The target is a DUF559 domain-containing protein from Alphaproteobacteria.

Target sequence: MDAKPRTRARAKALRQDMSLPEVLLWRELRGDRLEGLRFRRQHPFGLYVLDFYCDPVRLAVEVDGAMHYVEDRPERDAARDAFLVQAGIRTLRLPARVVLKDMATALDTILAVVREHSAGCSPLGELSPLRGD

Starting nanobody, numbered sequentially rather than by an antibody scheme: ELQLVESGGGLVQAGGSLTVSCAASGFTFEYAPMGWSRQAPGKERELVAAIILSGITYYADTVKGRFTISRDNAKNTLYLQMNSLKPEDTAMYYCAKLRLMRRRGATYWGQGTQVTVSG

Here is the predicted structure of the unmutated complex.
Amino acid sequence: MDAKPRTRARAKALRQDMSLPEVLLWRELRGDRLEGLRFRRQHPFGLYVLDFYCDPVRLAVEVDGAMHYVEDRPERDAARDAFLVQAGIRTLRLPARVVLKDMATALDTILAVVREHSAGCSPLGELSPLRGD
Amino acid sequence: ELQLVESGGGLVQAGGSLTVSCAASGFTFEYAPMGWSRQAPGKERELVAAIILSGITYYADTVKGRFTISRDNAKNTLYLQMNSLKPEDTAMYYCAKLRLMRRRGATYWGQGTQVTVSG
């Protein structure tokens, strides 16, 4: 589903004004740095701008700030997720605090979800001890 | 400071059950991929179970149907419930914070808890 012109313009503007946790996560994702995964930042899709999107595995990664309302968030997230599911896109939400304070865990979670989502096989089938070769 | 402390190991008769626990601190437990590995004397360490987020689980074929991994995020605690134990399950059991990035550090292991299954 192609993004509307207004959504594409909004995505372009957001790329120039990313939050600190988004900037930090992008530094890890850009240039295929996370195990060769190709992420786009502030990716326009339909009526939405996805924080980070990896098209080959159809995964959106969203950084959720501390300012989101708890009571309203599940409903809005569910509607957005349902729309993206119809397009074959899975969404992983990471709290900003994890990205800011525990980047290693954030990246390991992304990798685990990628392996589970894209293969339908065990996401940990390659978990011999980390290659020390 | 990252710490993993296993407990609950012991001696159990074949066919019995045992639950081992791992208290975790120093990282964002809820989002970390976690697992249990075991090492018997003279054998290589084997990952027997893993859990991703709240419900994506993996089990080695040798323990499927007998072992259940779970986590309690409120207590930062990982569990392995072991049923229908066999002498072959005798091993040191290690809690693991799994690292999936091949070039950025190694999986962190606890000190382990011994499980001994007598026939």

All structures and outcomes here are computed, and none is measured in an assay.

## Mutant 1: L100F

Note that L100F, in the binder's CDR3 loop, is expected to strengthen the complex relative to the starting design. Leu100 packs against target Leu111, Ala112, Leu124 and Leu127 and makes a backbone hydrogen bond to target Asp108. Phe100 keeps that bond and most of the packing, trading Leu124 for Asp108, while binder Thr107 gains contact with target Pro129. The larger ring plausibly fills this mostly hydrophobic patch better. This mutant becomes the best design so far.

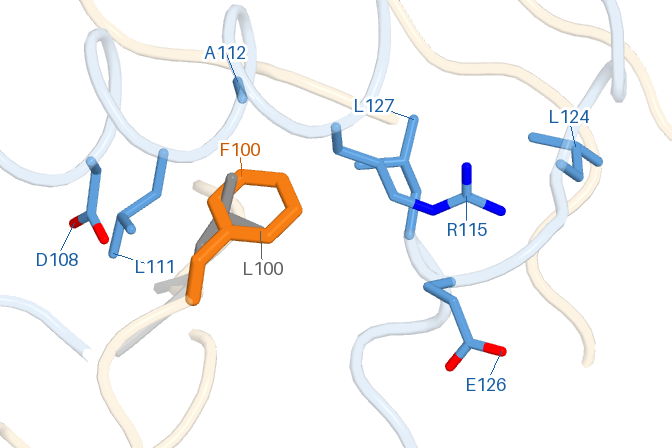
L100F, with the old side chain in gray, the new one in orange, and target residues including Asp108, Leu111, Ala112 and Leu127 in blue. Only one of the repeated predictions is pictured each time, with dashes for its possible hydrogen bonds; only those that persist from model to model count as bonds in the text.

## Mutant 2: L98D

The predicted grip of the L98D variant loosens sharply compared with the best design so far. Leu98, in CDR3, rests against target Pro129, and with aspartate there the binder cannot be placed reliably. A likely reason is that a carboxylate is costly to remove from water and gains little from a nonpolar proline ring. Leu98 stays.

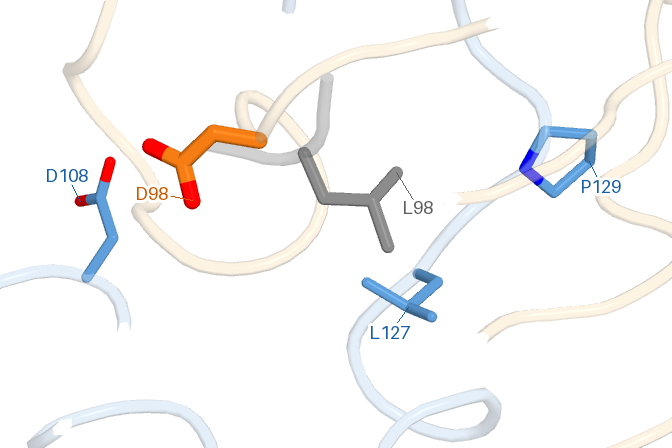
L98D, shown with target Asp108, Leu127 and Pro129.

## Mutant 3: T28Y

For the T28Y variant, binding is predicted to deteriorate. Thr28, in CDR1, packs against target Val98 and Asp102 and hydrogen-bonds to Asp102 through both backbone and side chain. Tyr28 keeps the packing and backbone bond and reaches target Arg97, but the side-chain bond disappears, and binder Tyr31 loses contact with target Leu94. The added surface apparently does not repay these losses, so threonine is retained.

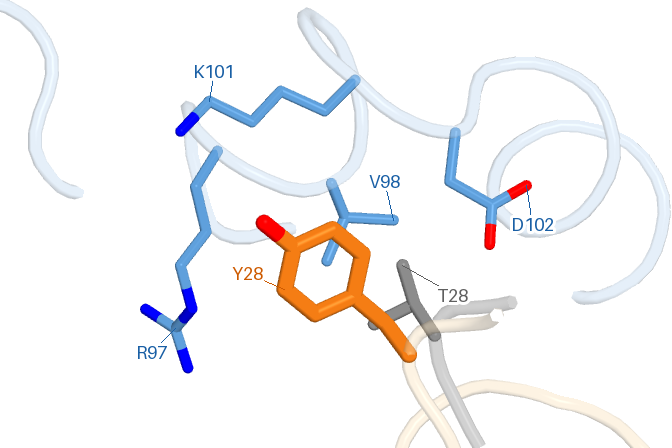
T28Y, shown with target Arg97, Val98 and Asp102.

## Mutant 4: Y31S

Y31S is expected to weaken the complex greatly. Tyr31, also in CDR1, lies across target Leu94, Pro95 and Val98, where a strand leads into a helix, and makes a backbone hydrogen bond to target Thr109. The mutant yields no trustworthy bound arrangement and is dropped. Serine has a hydroxyl but very little nonpolar surface, which suggests that covering this hydrophobic patch matters.

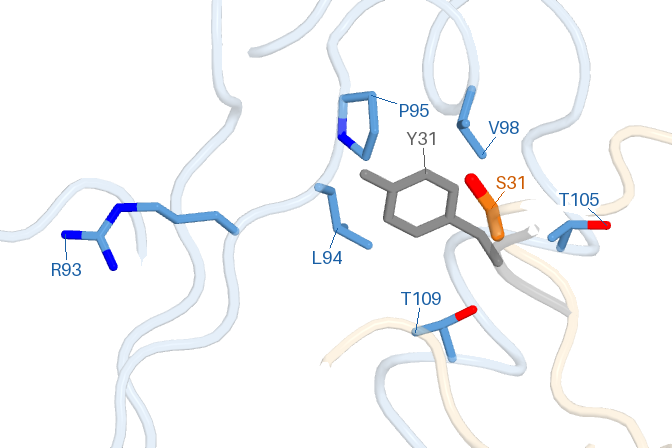
Y31S, shown with target Leu94, Pro95, Val98 and Thr109.

## Mutant 5: R99L

The modelled grip of the R99L variant loosens severely. Arg99, in CDR3, forms a salt bridge with Asp108 on a target helix. With leucine, the binder's position is too uncertain to read new contacts. Leucine cannot hydrogen-bond through its side chain, so it may shield the target's carboxylate from water while offering no polar partner. The substitution is not kept.

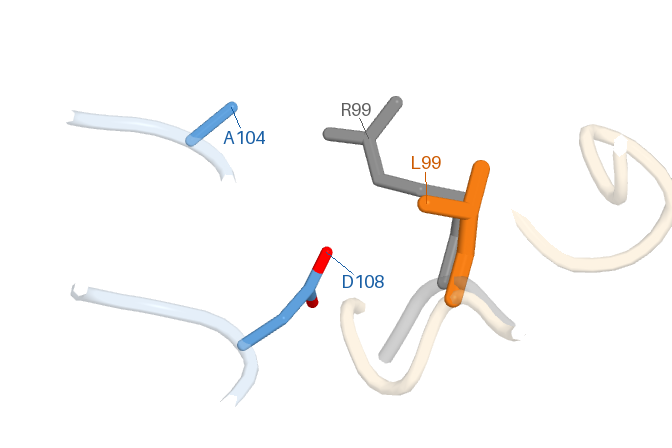
R99L, shown with target Ala104 and Asp108.

## Mutant 6: Y31H

For the Y31H variant, predicted binding deteriorates sharply, and again no dependable complex emerges. Histidine is aromatic like the binder's Tyr31, but it is smaller and more polar, and may be a poor cover for target Leu94, Pro95 and Val98. A ring alone does not appear sufficient here, and Tyr31 stays.

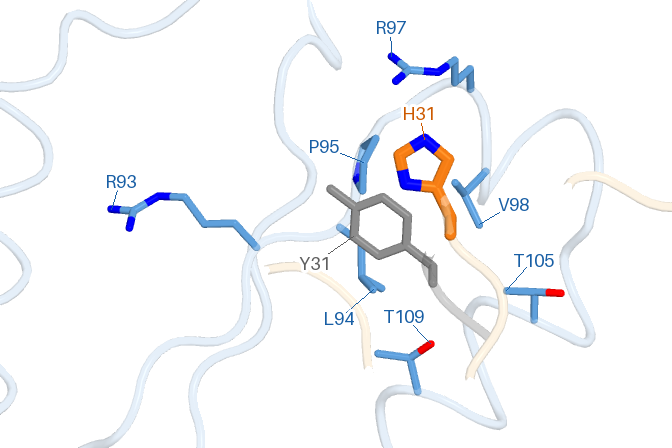
Y31H, shown with target Leu94, Pro95, Arg97 and Val98.

## Mutant 7: I56T

Note that I56T is expected to strengthen the complex. Ile56, in CDR2, presses a nonpolar side chain against target Glu116, whereas Thr56 hydrogen-bonds to it. The binder also shifts: its Ser54 gains a hydrogen bond to Glu116 and its Ile52 packs against that residue, while its Tyr31 and Thr107 lose contact with target Leu94 and Pro129, respectively. Giving the carboxylate hydroxyl partners plausibly outweighs those losses. L100F/I56T is now the best design so far.

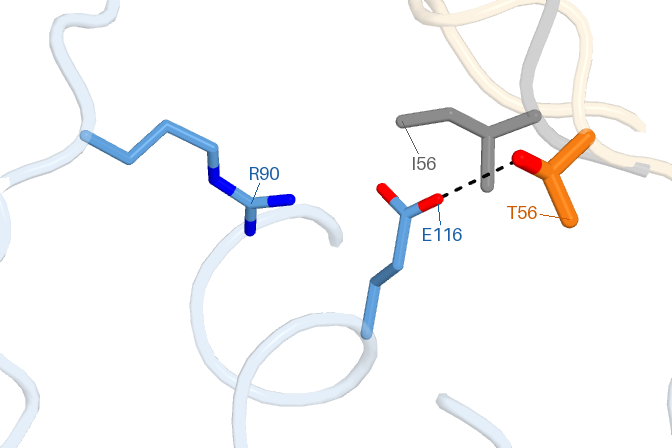
I56T, shown with target Arg90 and Glu116.

## Mutant 8: Y59H

The computed grip of the Y59H variant neither tightens nor loosens appreciably. Neither tyrosine nor histidine at this CDR2 position touches the target consistently, which fits the result. Elsewhere, binder Pro33 replaces binder Leu53 in contacting target Thr109. With no clear gain, the substitution is not carried forward.

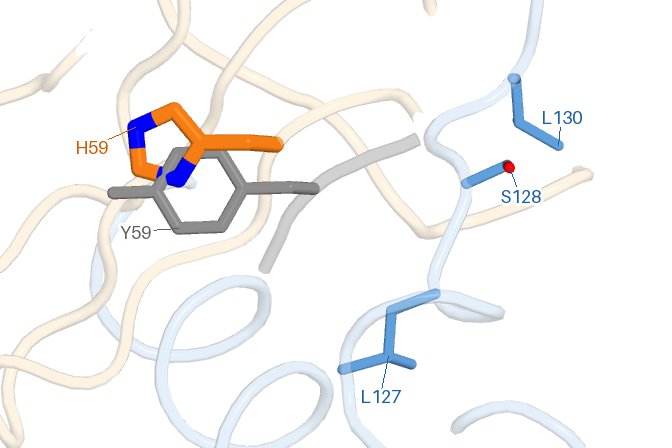
Y59H, shown with target Leu127, Ser128 and Leu130.

## Mutant 9: T28R

For the T28R variant, binding is predicted to deteriorate greatly. The binder finds no convincing placement, so any explanation rests on the old contacts. Arginine removes the short hydroxyl side chain that bonds to target Asp102, and may bring positive charge near target Arg97. A nearby acid does not guarantee that a basic residue will fit. Thr28 stays.

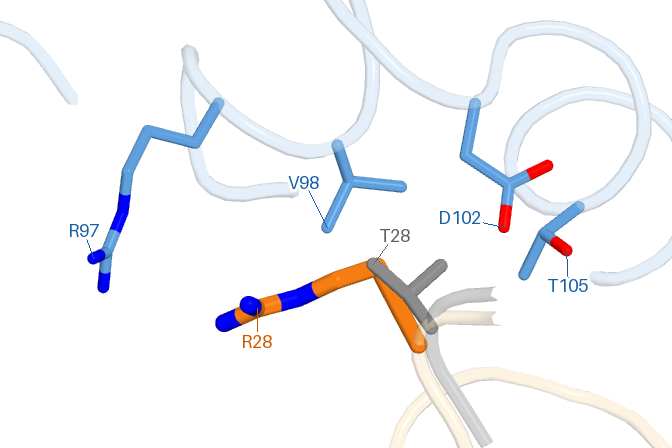
T28R, shown with target Arg97, Val98, Asp102 and Thr105.

## Mutant 10: A32M

A32M is expected to weaken the complex severely. Ala32, in CDR1, only grazes target Thr105 and Thr109, yet methionine leaves the binding geometry unresolved. Such light contacts do not explain the size of the loss. There may simply be no room for a long side chain, either at the interface or within the loop. Alanine is retained.

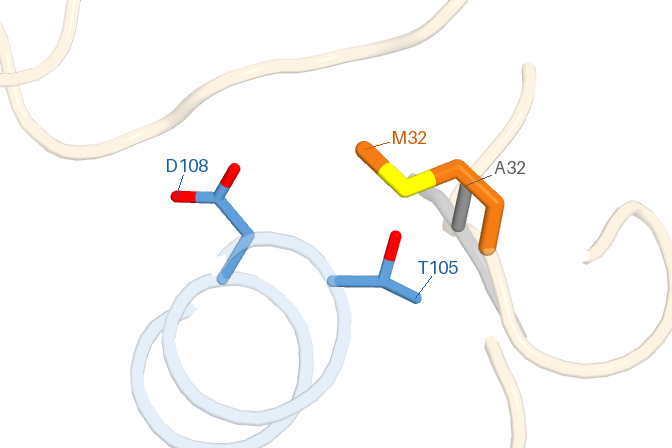
A32M, shown with target Thr105 and Asp108.

## Mutant 11: R99S

The predicted grip of the R99S variant tightens greatly. Binder Ser99 makes a hydrogen bond to target Asp108 in place of arginine's salt bridge. Binder Arg104 also gains a hydrogen bond to the backbone of target Arg33, although this brings their positive charges close.

Compare R99L, which also removes the charge. Together, these mutants suggest that Asp108 needs a polar partner and that a compact one fits better than arginine. L100F/I56T/R99S becomes the best design so far.

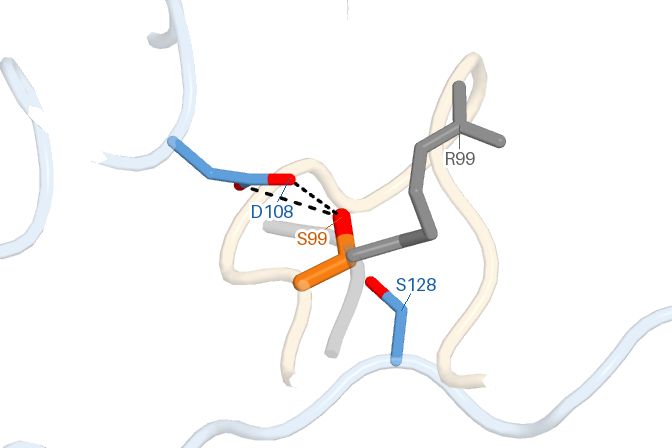
R99S, shown with target Asp108 and Ser128.

## Mutant 12: A106Y

For the A106Y variant, predicted binding persists essentially unchanged. Ala106, in CDR3, brushes target Arg131, while Tyr106 packs against both Arg131 and Gly132. These residues lie near the end of the target chain, which may be too mobile for extra contact to count for much. The substitution is not kept.

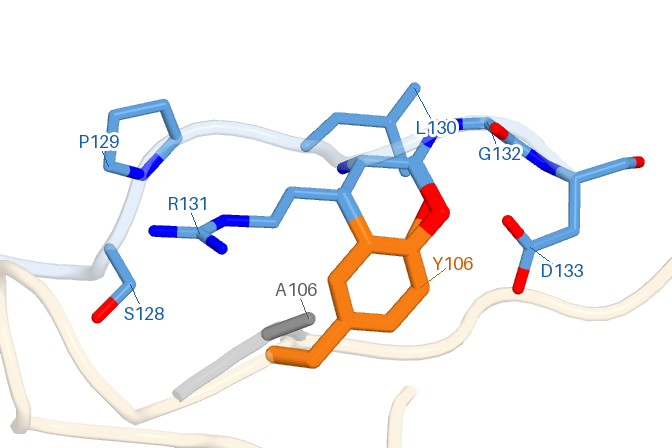
A106Y, shown with target Leu130, Arg131 and Gly132.

## Mutant 13: R102K

Note that R102K is expected to leave the complex about as strong as before. Arg102, in CDR3, meets target Glu35 through packing, a backbone hydrogen bond and a salt bridge. Lys102 preserves the packing and backbone bond without the salt bridge, suggesting that the bridge itself contributes little. The best design so far keeps arginine.

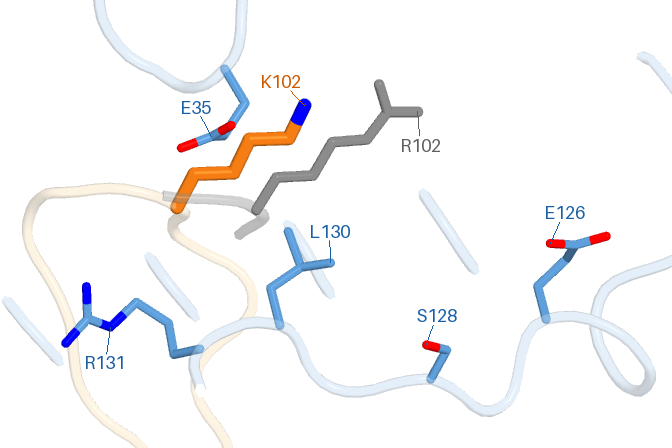
R102K, shown with target Glu35 and Glu126.

## Mutant 14: T28K

The modelled grip of the T28K variant loosens sharply. Binder Lys28 still packs against target Val98 and Asp102 and keeps the backbone bond, but it loses threonine's side-chain hydrogen bond and sits near the like charge of target Arg97. Binder Arg102 also loses its salt bridge to target Glu35.

Tyrosine, arginine and lysine all remove threonine's closely held hydroxyl, and repulsion may explain why the basic residues fare worst. Thr28 stays.

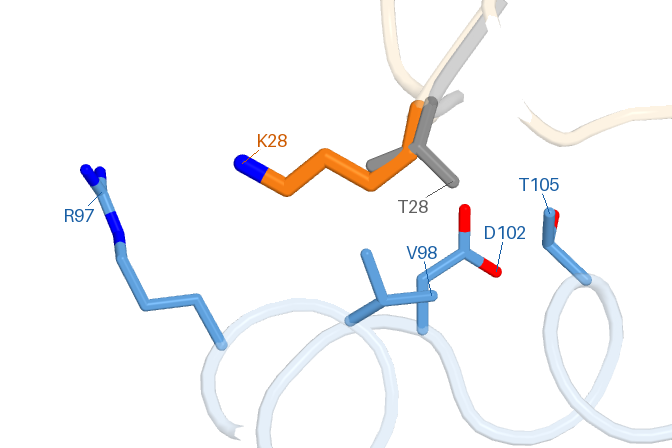
T28K, shown with target Arg97, Val98 and Asp102.

## Mutant 15: R102L

For the R102L variant, computed binding deteriorates greatly. Binder Leu102 loses every contact that arginine makes with target Glu35 and only skims target Leu124. The binder shifts, and its Tyr58 parts from target Pro123. Since lysine is tolerated, a long, positively charged side chain may be what holds this part of CDR3 against the acidic loop residue, even without a direct salt bridge. Arg102 is retained.

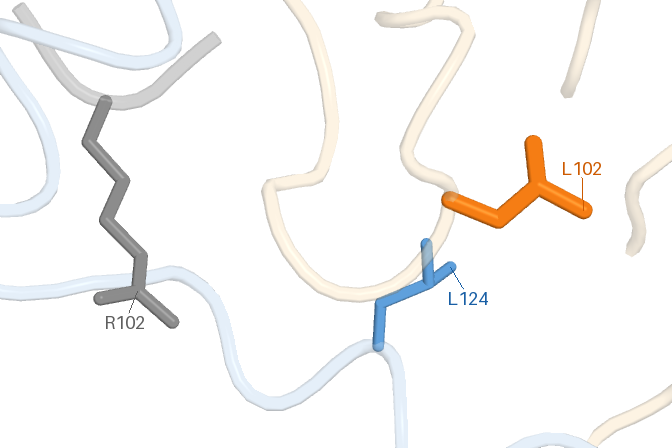
R102L, with the old binder overlaid on the new pose and target Leu124 drawn.

## Mutant 16: Y31V

Y31V is expected to weaken the complex. Binder Val31 keeps contact with target Pro95 and Val98 and the backbone bond to target Thr109, but does not reach Leu94. Elsewhere, binder Thr56 gains packing against target Glu116, and binder Arg102 loses its salt bridge to target Glu35. The setback is milder than with serine or histidine, suggesting that hydrophobic character matters most here and that tyrosine's reach adds to it. Tyr31 stays.

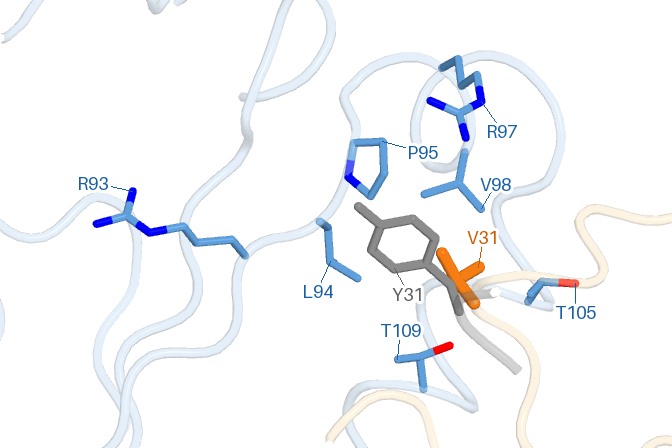
Y31V, shown with target Leu94, Pro95, Val98 and Thr109.

## Mutant 17: Y58W

The predicted grip of the Y58W variant neither tightens nor loosens noticeably. Tyr58, in CDR2, lies against target Pro123 and Leu124, whereas Trp58 covers Leu124 and Gly125. Binder Ile52 gains contact with target Leu124 as binder Leu47 loses it. Binder Arg102 loses its salt bridge to target Glu35, and the charge of binder Arg104 is no longer close to target Arg33. These exchanges appear to balance, and the substitution is not kept.

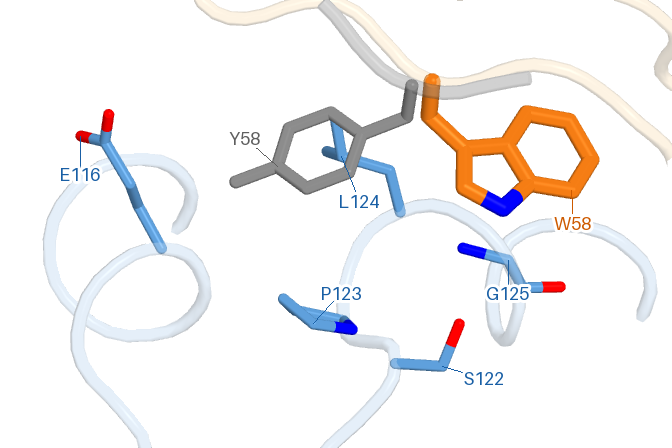
Y58W, shown with target Pro123, Leu124 and Gly125.

## What this target wants from a binder

The best design overall is L100F/I56T/R99S, which has a confidently modelled interface and ranks far above the start in predicted binding.

Final sequence: ELQLVESGGGLVQAGGSLTVSCAASGFTFEYAPMGWSRQAPGKERELVAAIILSGTTYYADTVKGRFTISRDNAKNTLYLQMNSLKPEDTAMYYCAKLSFMRRRGATYWGQGTQVTVSG

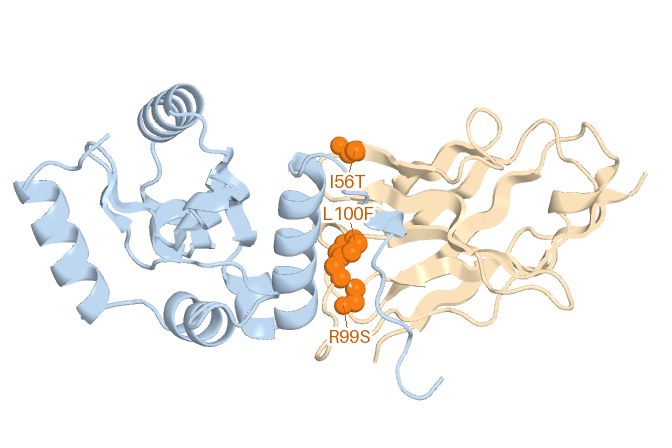
The whole final complex, with the target in pale blue, the binder in pale orange and the L100F/I56T/R99S side chains as orange spheres.

The predictions favor hydrophobic side chains on the target's nonpolar patches: binder Phe100 against target Leu111, Ala112 and Leu127, binder Tyr31 across target Leu94, Pro95 and Val98, and leucine over aspartate at binder position 98. Binder Met101 also packs against target Leu34, Leu107 and Leu111, though no mutant tests it.

At target Asp102, Asp108 and Glu116, they favor small hydroxyl side chains, supplied by binder Thr28, Ser99 and Thr56, respectively. Target Glu35 is better served by a long basic residue, arginine or lysine, than by leucine at binder position 102.

On the binder, the predictions argue against bulky or basic residues at position 28, smaller or more polar ones at 31, a long side chain at 32, and leucine at 99 or 102. Enlarging the side chain at 58 or 106 brings no predicted benefit, so matching the size and chemistry of each patch appears to matter more than adding surface.